Sequence variants of a nanobody directed at DarP

Target, the dual-action ribosomal maturation protein DarP from Piscirickettsiaceae: MNQEEARAAELISKTQIKREADDLVALGKRIADLSQDQFDGMPLTDDLRQAIVVARKLSKGGAIKRQFKYIGKLLRSTDVEGINQAIERQLDKDRAATARLHMIEQWRDKLVEQGDAALSEFLVNYPQADRQHIRQLQRKANQELEKQKPPAAARKIFQYIKELSVND

Starting binder, a 120-residue nanobody (VHH): QWQLVESGGGLVQAGGSLRLSCTASGFIDSMYYMGWYRQTAGNEREWVALIFKFGGTRYADSVKGRFTISRDNAKNTVYLQMNSLKPEDTAVYYCTAKKLYFGRNAVEYWGQGTPVTVSS

Computed backbone of the complex, before any changes:
């Protein structure tokens, strides 16, 4: 039952990603976030490829926004379905990497929600982790919730677990 | 676009009960938390109750023992059962949801609010 629910949620998530990929500006940003190897394999016209290369080098928010608006215009005259299919093939190849990121997300959320119980369970799976460091982040995350602040501590928990996972 | 719609507010006498509902236009089981805030005139919104991804709940001290938050993932709905209502519970009640993407951005969703008036 839980596996069927997880697979149904994953399928719906893929459908939502497909719809978001039909938003042309969002599609351009997705292509720009690919690794160099993935990007090199995309079926892009020369103009579109160069426009995204420029966007990846920009540092000013206004210039970045204008560049992606331009990329969206170029995408209107492009084989968008071919690009979407290439991205879907990339998601299939990265299934294991995506599952690992989801596992880290689940640990982050569990650690914030369930305090000491989650920390004890986490340390069975990550005995190298620094217990006191995580407890400090858990406390900060709860303070951020109570004060309606951005979830900076939760983000730090995610990054810390991600670093621990790389060392495995 | 993912949206929240509240219902169930109204006028009730002190000591009475109301049940607020908040229905999402999509799945809620991946949300970091969902919950309720309230706002009285001239004041900042204050949190009331939160329910987290794995079912953990938190309550403001002013409502502990009187209010119960719950959810039904199949109906994409979060509930606030408000019992033993007091005049100080009079407020506009807002439903909220927060999603955290892979340690990057947080996205917050808010309903339009449902007024609750508790008469003495």
């Amino acid at each position: 039952m839980n596996q069927e629910e997880a697979r149904a949620a994953e399928l719906i998530s893929k459908t939502q990603i497909k719809r978001e990929a039909d938003d042309l500006v969002a599609l351009g940003k997705r292509i720009a976030d690919l690794s160099q190897d993935q990007f090199d394999g995309m079926p892009l016209t020369d103009d579109l490829r160069q426009a995204i290369v420029v966007a990846r080098k920009l540092s000013k928010g206004g210039a970045i926004k204008r560049q992606f608006k331009y990329i969206g215009k170029l995408l209107r005259s492009t084989d968008v379905e071919g690009i979407n299919q290439a991205i879907e093939r990339q998601l299939d190849k990265d299934r294991a990497a995506t599952a690992r990121l989801h596992m880290i997300e689940q640990w982050r959320d569990k650690l914030v929600e369930q305090g000491d119980a989650a920390l004890s369970e986490f340390l069975v799976n990550y005995p190298q982790a620094d217990r006191q460091h995580i407890r400090q982040l858990q406390r900060k995350a709860n303070q951020e919730l109570e004060k309606q602040k951005p979830p900076a501590a939760a983000r730090k928990i995610f990054q810390y677990i991600k670093e621990l996972s790389v060392n495995d | 676009q993912w949206q929240l719609v509240e219902s169930g507010g109204g006028l009730v006498q002190a000591g009475g009960s109301l049940r607020l509902s908040c229905t999402a236009s999509g799945f809620i089981d991946s949300m970091y938390y969902m919950g309720w805030y309230r706002q009285t005139a001239g004041n900042e919104r204050e949190w009331v109750a939160l329910i987290f991804k794995f079912g953990g709940t938190r309550y403001a001290d002013s409502v502990k023992g009187r209010f119960t938050i719950s959810r039904d993932n199949a109906k994409n709905t979060v509930y606030l059962q408000m019992n033993s209502l007091k005049p100080e519970d009079t407020a506009v009640y807002y439903c909220t949801a927060k999603k955290l993407y892979f340690g990057r951005n947080a996205v917050e969703y808010w309903g339009q609010g449902t007024p609750v008036t508790v008469s003495s």

The modelled site was largely helical, comprising target residues from L101 to Q114 and from N142 to F158, with Q148, K149 and P151 in a loop. Numbering is sequential along each chain rather than by an antibody scheme. No binder was made or assayed; all structures and outcomes were computed. Each variant was built on the best design so far, called the baseline, and compared with it.

Variant 1. The mutations were F to H at position 54 and R to Q at position 58, both in CDR2. The starting binder had no reliable pose from which to assign contacts. In the prediction, the pair appeared to compromise binding. The variant's pose was also uncertain, leaving the loss unexplained.

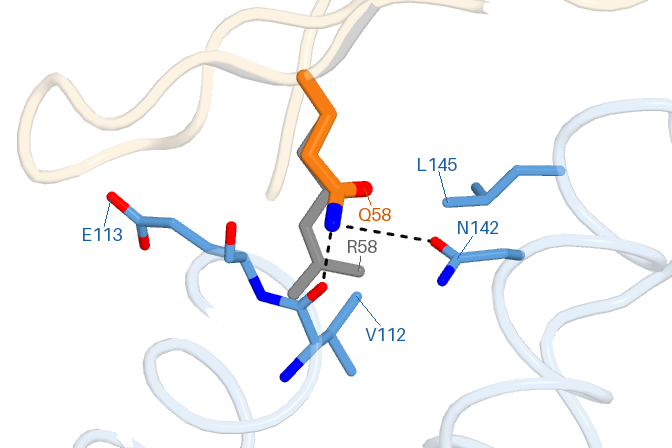
R to Q at position 58 near target V112, E113, N142 and L145, with the old binder overlaid on the new pose (old side chain gray, new orange, target blue). Throughout, dashed lines are the polar contacts of just the one model drawn; a bond that most other predictions lack is treated as absent in the text.

Variant 2. F to Y at position 102 added a hydroxyl to a CDR3 ring whose contacts were unknown. Modelled binding held steady. The binder still could not be placed reliably, and the baseline was unchanged.

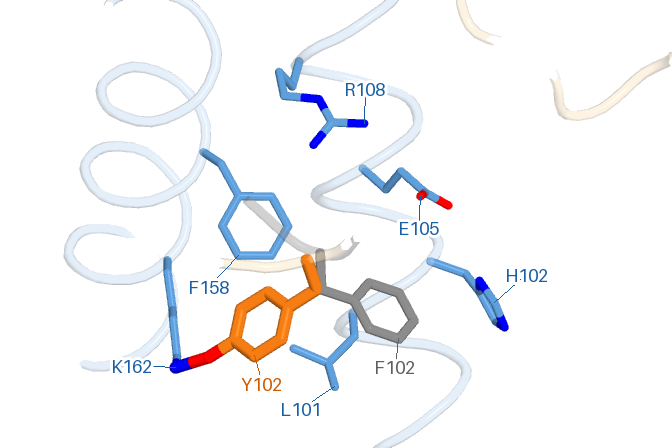
F to Y at position 102, with target L101, E105 and F158.

Variant 3. Y to L at position 32, in CDR1, was combined with F to Y at position 102; neither old residue had assignable contacts. The predicted interaction became stronger, and both mutations were carried forward. A defined pose emerged, with L32 against target D109 and V112, and Y102 against target L101 and F158. Because Y102 alone had been neutral, L32 probably drove the gain, alone or in concert with it.

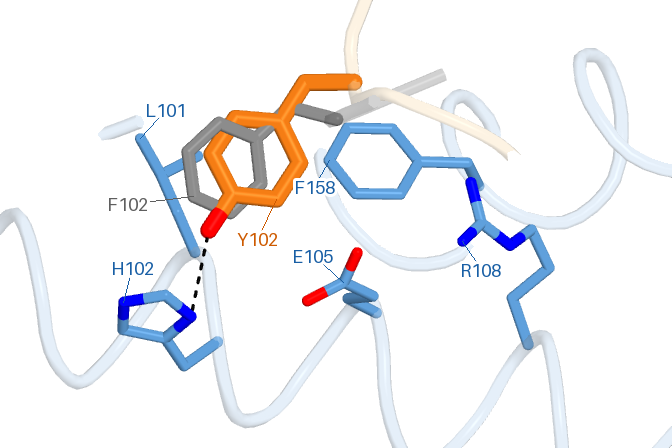
F to Y at position 102, with target L101, H102, E105, R108 and F158.

Variant 4. Y to A at position 101 truncated a CDR3 residue that made a backbone hydrogen bond to target R108. This binder was predicted to outperform the baseline and replaced it. A101 kept the bond, although binder L50 and R58 lost contacts with target L145 and E113, respectively. The position seemed to act through its backbone, with the ring possibly a hindrance.

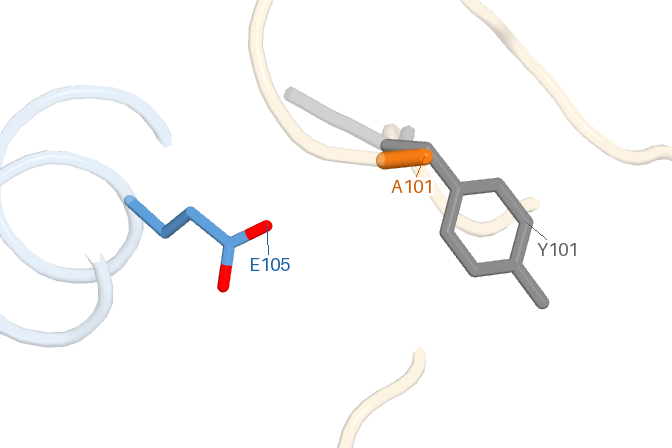
Y to A at position 101, beside target E105.

Variant 5. G to Q at position 103 added a CDR3 side chain where glycine had grazed target R108, R155 and F158. The mutation appeared neutral in the model and was not kept. Q103 only brushed R155, suggesting that its amide found no useful partner.

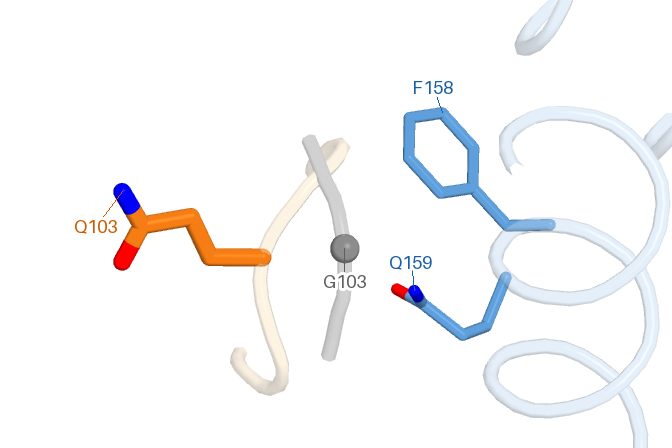
G to Q at position 103, with target F158 and Q159.

Variant 6. G to T at position 56 altered a CDR2 residue with a backbone hydrogen bond to target E113. Predicted binding rose, and T56 entered the baseline. It preserved that bond, added another to E113 and packed against it, as a short hydroxyl-bearing side chain can with glutamate. This probably outweighed a lost bond between binder R58 and the backbone of target V112. Contact with target L145 passed from binder Y33 and F52 to L32.

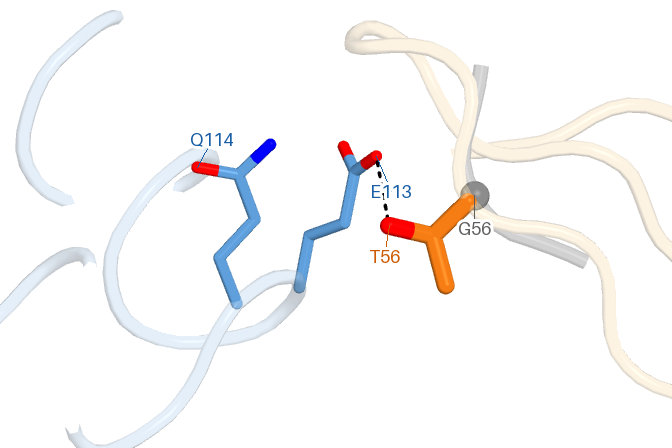
G to T at position 56, with target E113 and Q114.

Variant 7. Y to L at position 33, in CDR1, accompanied F to Q at position 54. Y33 had scarcely reached target L145, whereas F54 had lain across target D109, K110 and E113. The computed interaction was much weaker. L33 packed against L145, but Q54 held only E113, and binder K53 lost its hydrogen bond to target Q106 and its packing on D109. Removing the ring may have loosened CDR2, although the two mutations were not separated.

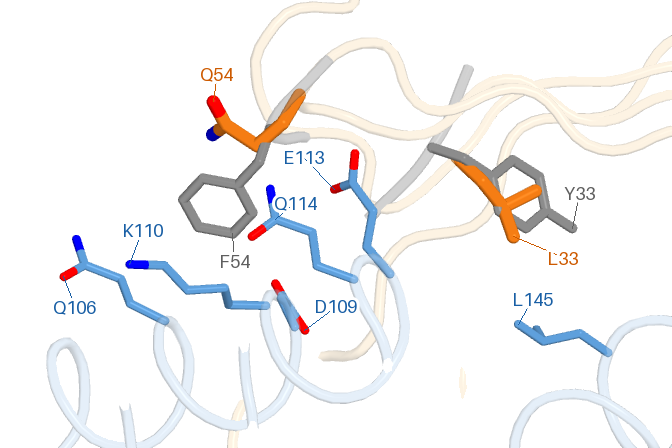
F to Q at position 54 and Y to L at position 33, with target D109, K110, E113 and L145.

Variant 8. T to I at position 56 was paired with K to R at position 98, in CDR3. T56 had hydrogen-bonded to target E113, and K98 had lightly touched target L145. The binder fell far below the baseline in the prediction. I56 packed against target E113 and Q114 but lacked the side-chain hydrogen bond, while R98 bonded to the backbone of target K149. The missing hydroxyl was a plausible cause, though R98 may have contributed.

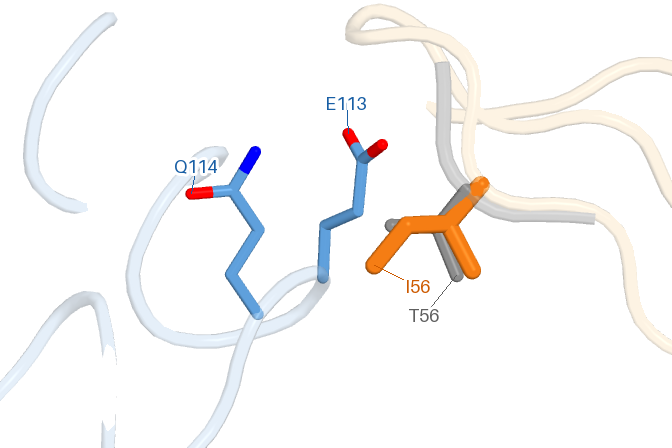
T to I at position 56, with target E113 and Q114.

Variant 9. The mutations were L to F at position 32, A to G at position 101 and R to Y at position 104. L32 had contacted target D109 and L145, A101 by then only grazed target R108, and R104 had packed against target R155 with a backbone hydrogen bond. Together they appeared to boost modelled binding, and all were retained. F32 spanned target D109, V112 and L145, and Y104 rested on R155. G101 made a backbone bond to R108 as binder L100 lost one. Fuller hydrophobic packing, a more flexible backbone and relief of repulsion between arginines could each have helped.

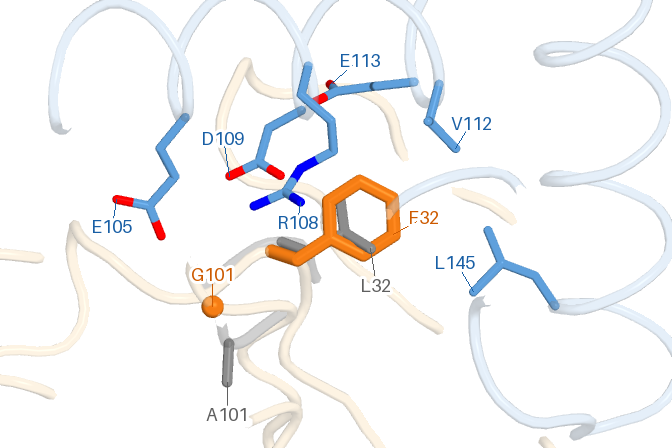
L to F at position 32 and A to G at position 101, with target R108, D109, V112 and L145.

Variant 10. F to S at position 54 and Y to I at position 102 removed two rings, the first from target D109, K110 and E113, the second from target L101, E105 and F158. Predicted binding dropped sharply. I102 kept those partners and added target H102, but S54 made only a hydrogen bond to E113. Binder K53 lost the same contacts as in variant 7, again suggesting, without isolating, a role for F54 in supporting CDR2.

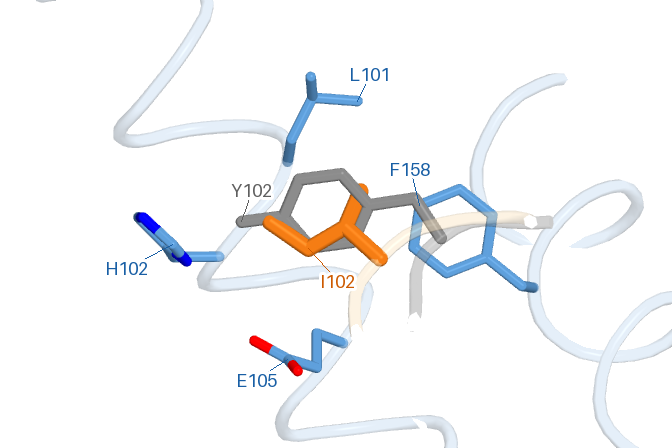
Y to I at position 102, with target L101, H102, E105 and F158.

Variant 11. This variant carried F to W at position 32, K to T at position 53 and G to W at position 103. F32 had covered target D109, V112 and L145; K53 had formed a salt bridge with D109 and a hydrogen bond with target Q106; G103 had skimmed target R155. The modelled interaction was far weaker. The pose shifted, with W32 also reaching target P151 and W103 meeting target R30, I87 and L91. T53 hydrogen-bonded to D109 but lost the salt bridge and the Q106 bond. Lost charge pairing and added bulk were both possible causes.

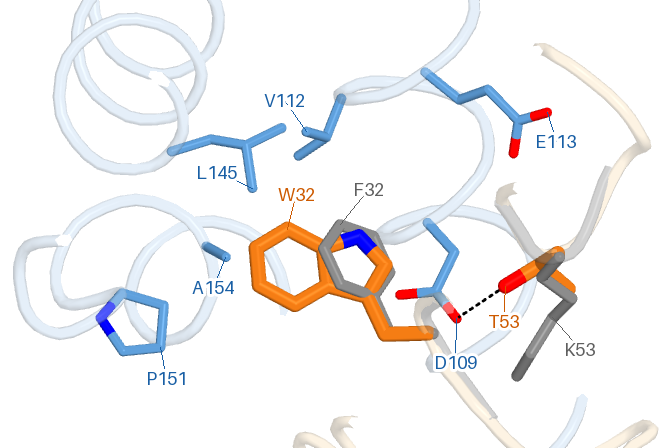
F to W at position 32 and K to T at position 53 near target D109, V112, L145 and P151, with the old binder overlaid on the new pose.

Variant 12. F to W at position 32, made alone, enlarged the ring lying on target D109, V112 and L145. The binder was predicted to underperform the baseline. W32 lost L145, which binder Y33 and F52 contacted instead, so the indole probably fitted this patch less well. The loss was smaller than in variant 11, implying an additional cost from the other mutations there.

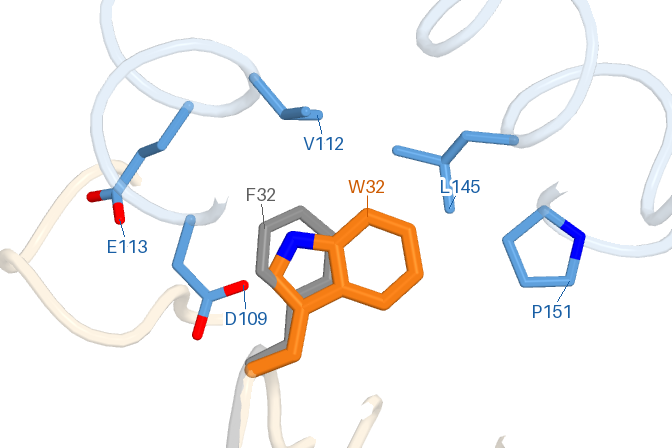
F to W at position 32, with target D109, V112 and L145.

Variant 13. F to Y at position 52 added a hydroxyl to a CDR2 ring resting on target E113. The computed effect appeared neutral, and F52 stayed. The pose shifted and binder R58 lost its hydrogen bond to target N142, but Y52 still lay against E113, suggesting that either ring could serve.

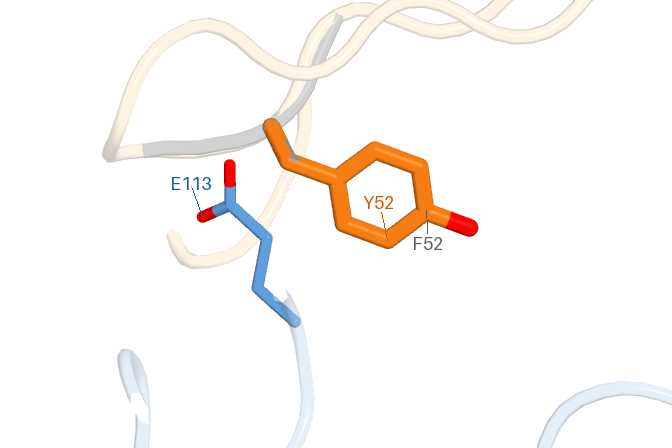
F to Y at position 52 beside target E113, with the old binder overlaid on the new pose.

Variant 14. N to G at position 105 removed a CDR3 side chain that had no persistent target contact. Predicted binding held steady, and the mutation was not adopted. G105 was likewise unengaged, consistent with a position outside the interface.

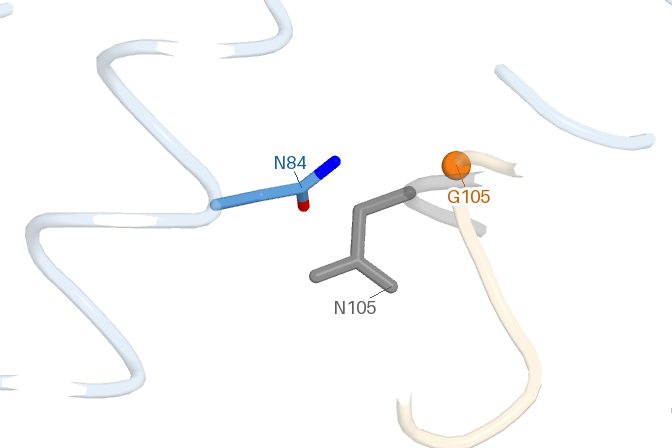
N to G at position 105, with target N84 and the old binder overlaid on the new pose.

Variant 15. F to K at position 52 replaced the ring on target E113 with a flexible, positively charged chain. The predicted interaction became much weaker. K52 packed against E113 without forming a salt bridge, and binder R58 exchanged its bond to target N142 for a salt bridge with target E146. Since tyrosine had been tolerated, aromatic shape seemed more important here than complementary charge.

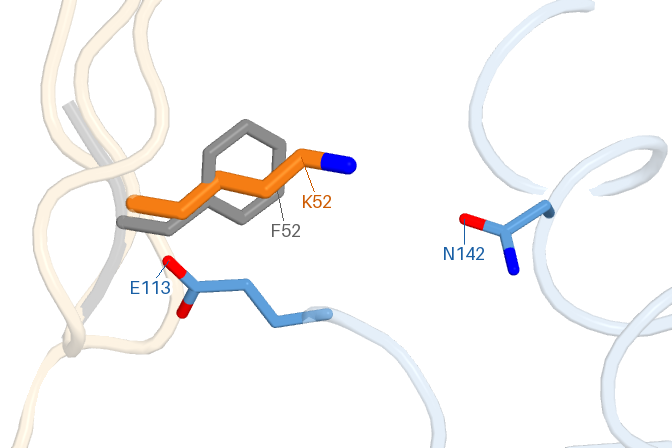
F to K at position 52, with target E113 and N142.

Variant 16. F to W at position 32 was combined with Y to M at position 102. F32 had contacted target D109, V112 and L145, and Y102 target L101, E105 and F158. In the model, this binder greatly underperformed the baseline. W32 traded L145 for target P151, while M102 kept tyrosine's partners and added target H102. The loss exceeded that of W32 alone, suggesting a preference for a ring at position 102 that the contacts did not explain.

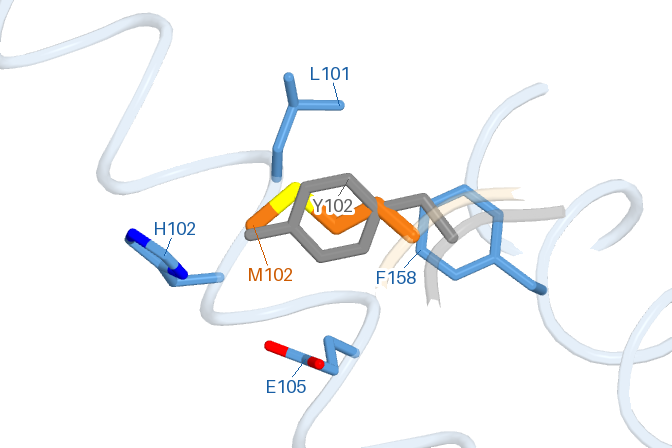
Y to M at position 102, with target L101, H102, E105 and F158.

Variant 17. The mutations were F to W at position 32, Y to L at position 102 and G to S at position 103. F32 and Y102 had the contacts just described, and G103 lay at the edge of target R155. The combination appeared to compromise predicted binding severely. W32 again traded target L145 for P151, L102 gained target H102 but lost F158, and S103 remained marginal. Poorer packing at positions 32 and 102 was the likely reason, although the serine's effect was not isolated.

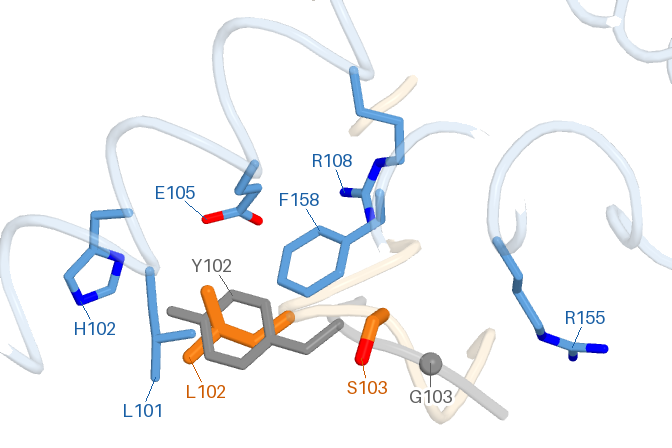
Y to L at position 102 and G to S at position 103, with target L101, H102, E105, R155 and F158.

Variant 9 was the best design overall and ranked far above the start in predicted binding, with a moderately confident interface. It differed from the start by F32, T56, G101, Y102 and Y104.

Final sequence: QWQLVESGGGLVQAGGSLRLSCTASGFIDSMFYMGWYRQTAGNEREWVALIFKFGTTRYADSVKGRFTISRDNAKNTVYLQMNSLKPEDTAVYYCTAKKLGYGYNAVEYWGQGTPVTVSS

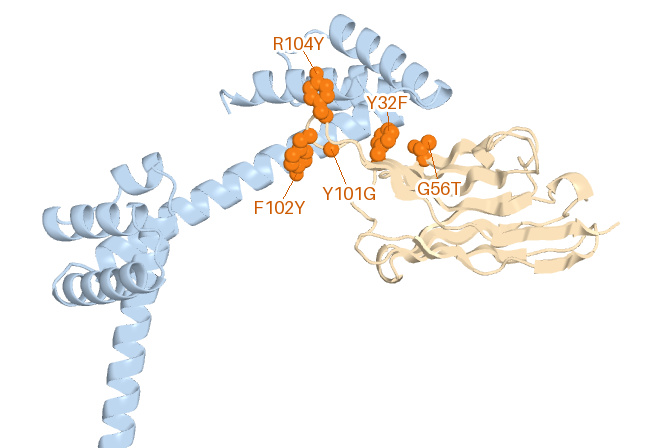
The final complex, with the target pale blue, the binder pale orange and side chains that differ from the start as orange spheres.

The predictions favored a binder whose CDR2 gripped the acidic helix face at target D109 and E113. Binder residues 53 to 56 made backbone hydrogen bonds to E113, supported by F or Y at position 52, a lysine at 53 paired with D109, a phenyl ring at 54 and threonine's hydroxyl at 56. In CDR1, position 32 suited a hydrophobic residue smaller than tryptophan, with phenylalanine bridging target V112 and L145.

In CDR3, the favored design had a small residue at position 101 with its backbone bonded to target R108, an aromatic ring at 102 against target L101 and F158, and an uncharged ring at 104 on target R155. Binder L100 and A106 packed against target P151, while single mutations at positions 103 and 105 offered no gain. The predictions argued against tryptophan at 32 and lysine at 52 and, on the less direct evidence of combined mutations, against losing the rings at 54 and 102, the charge at 53 or the hydroxyl at 56.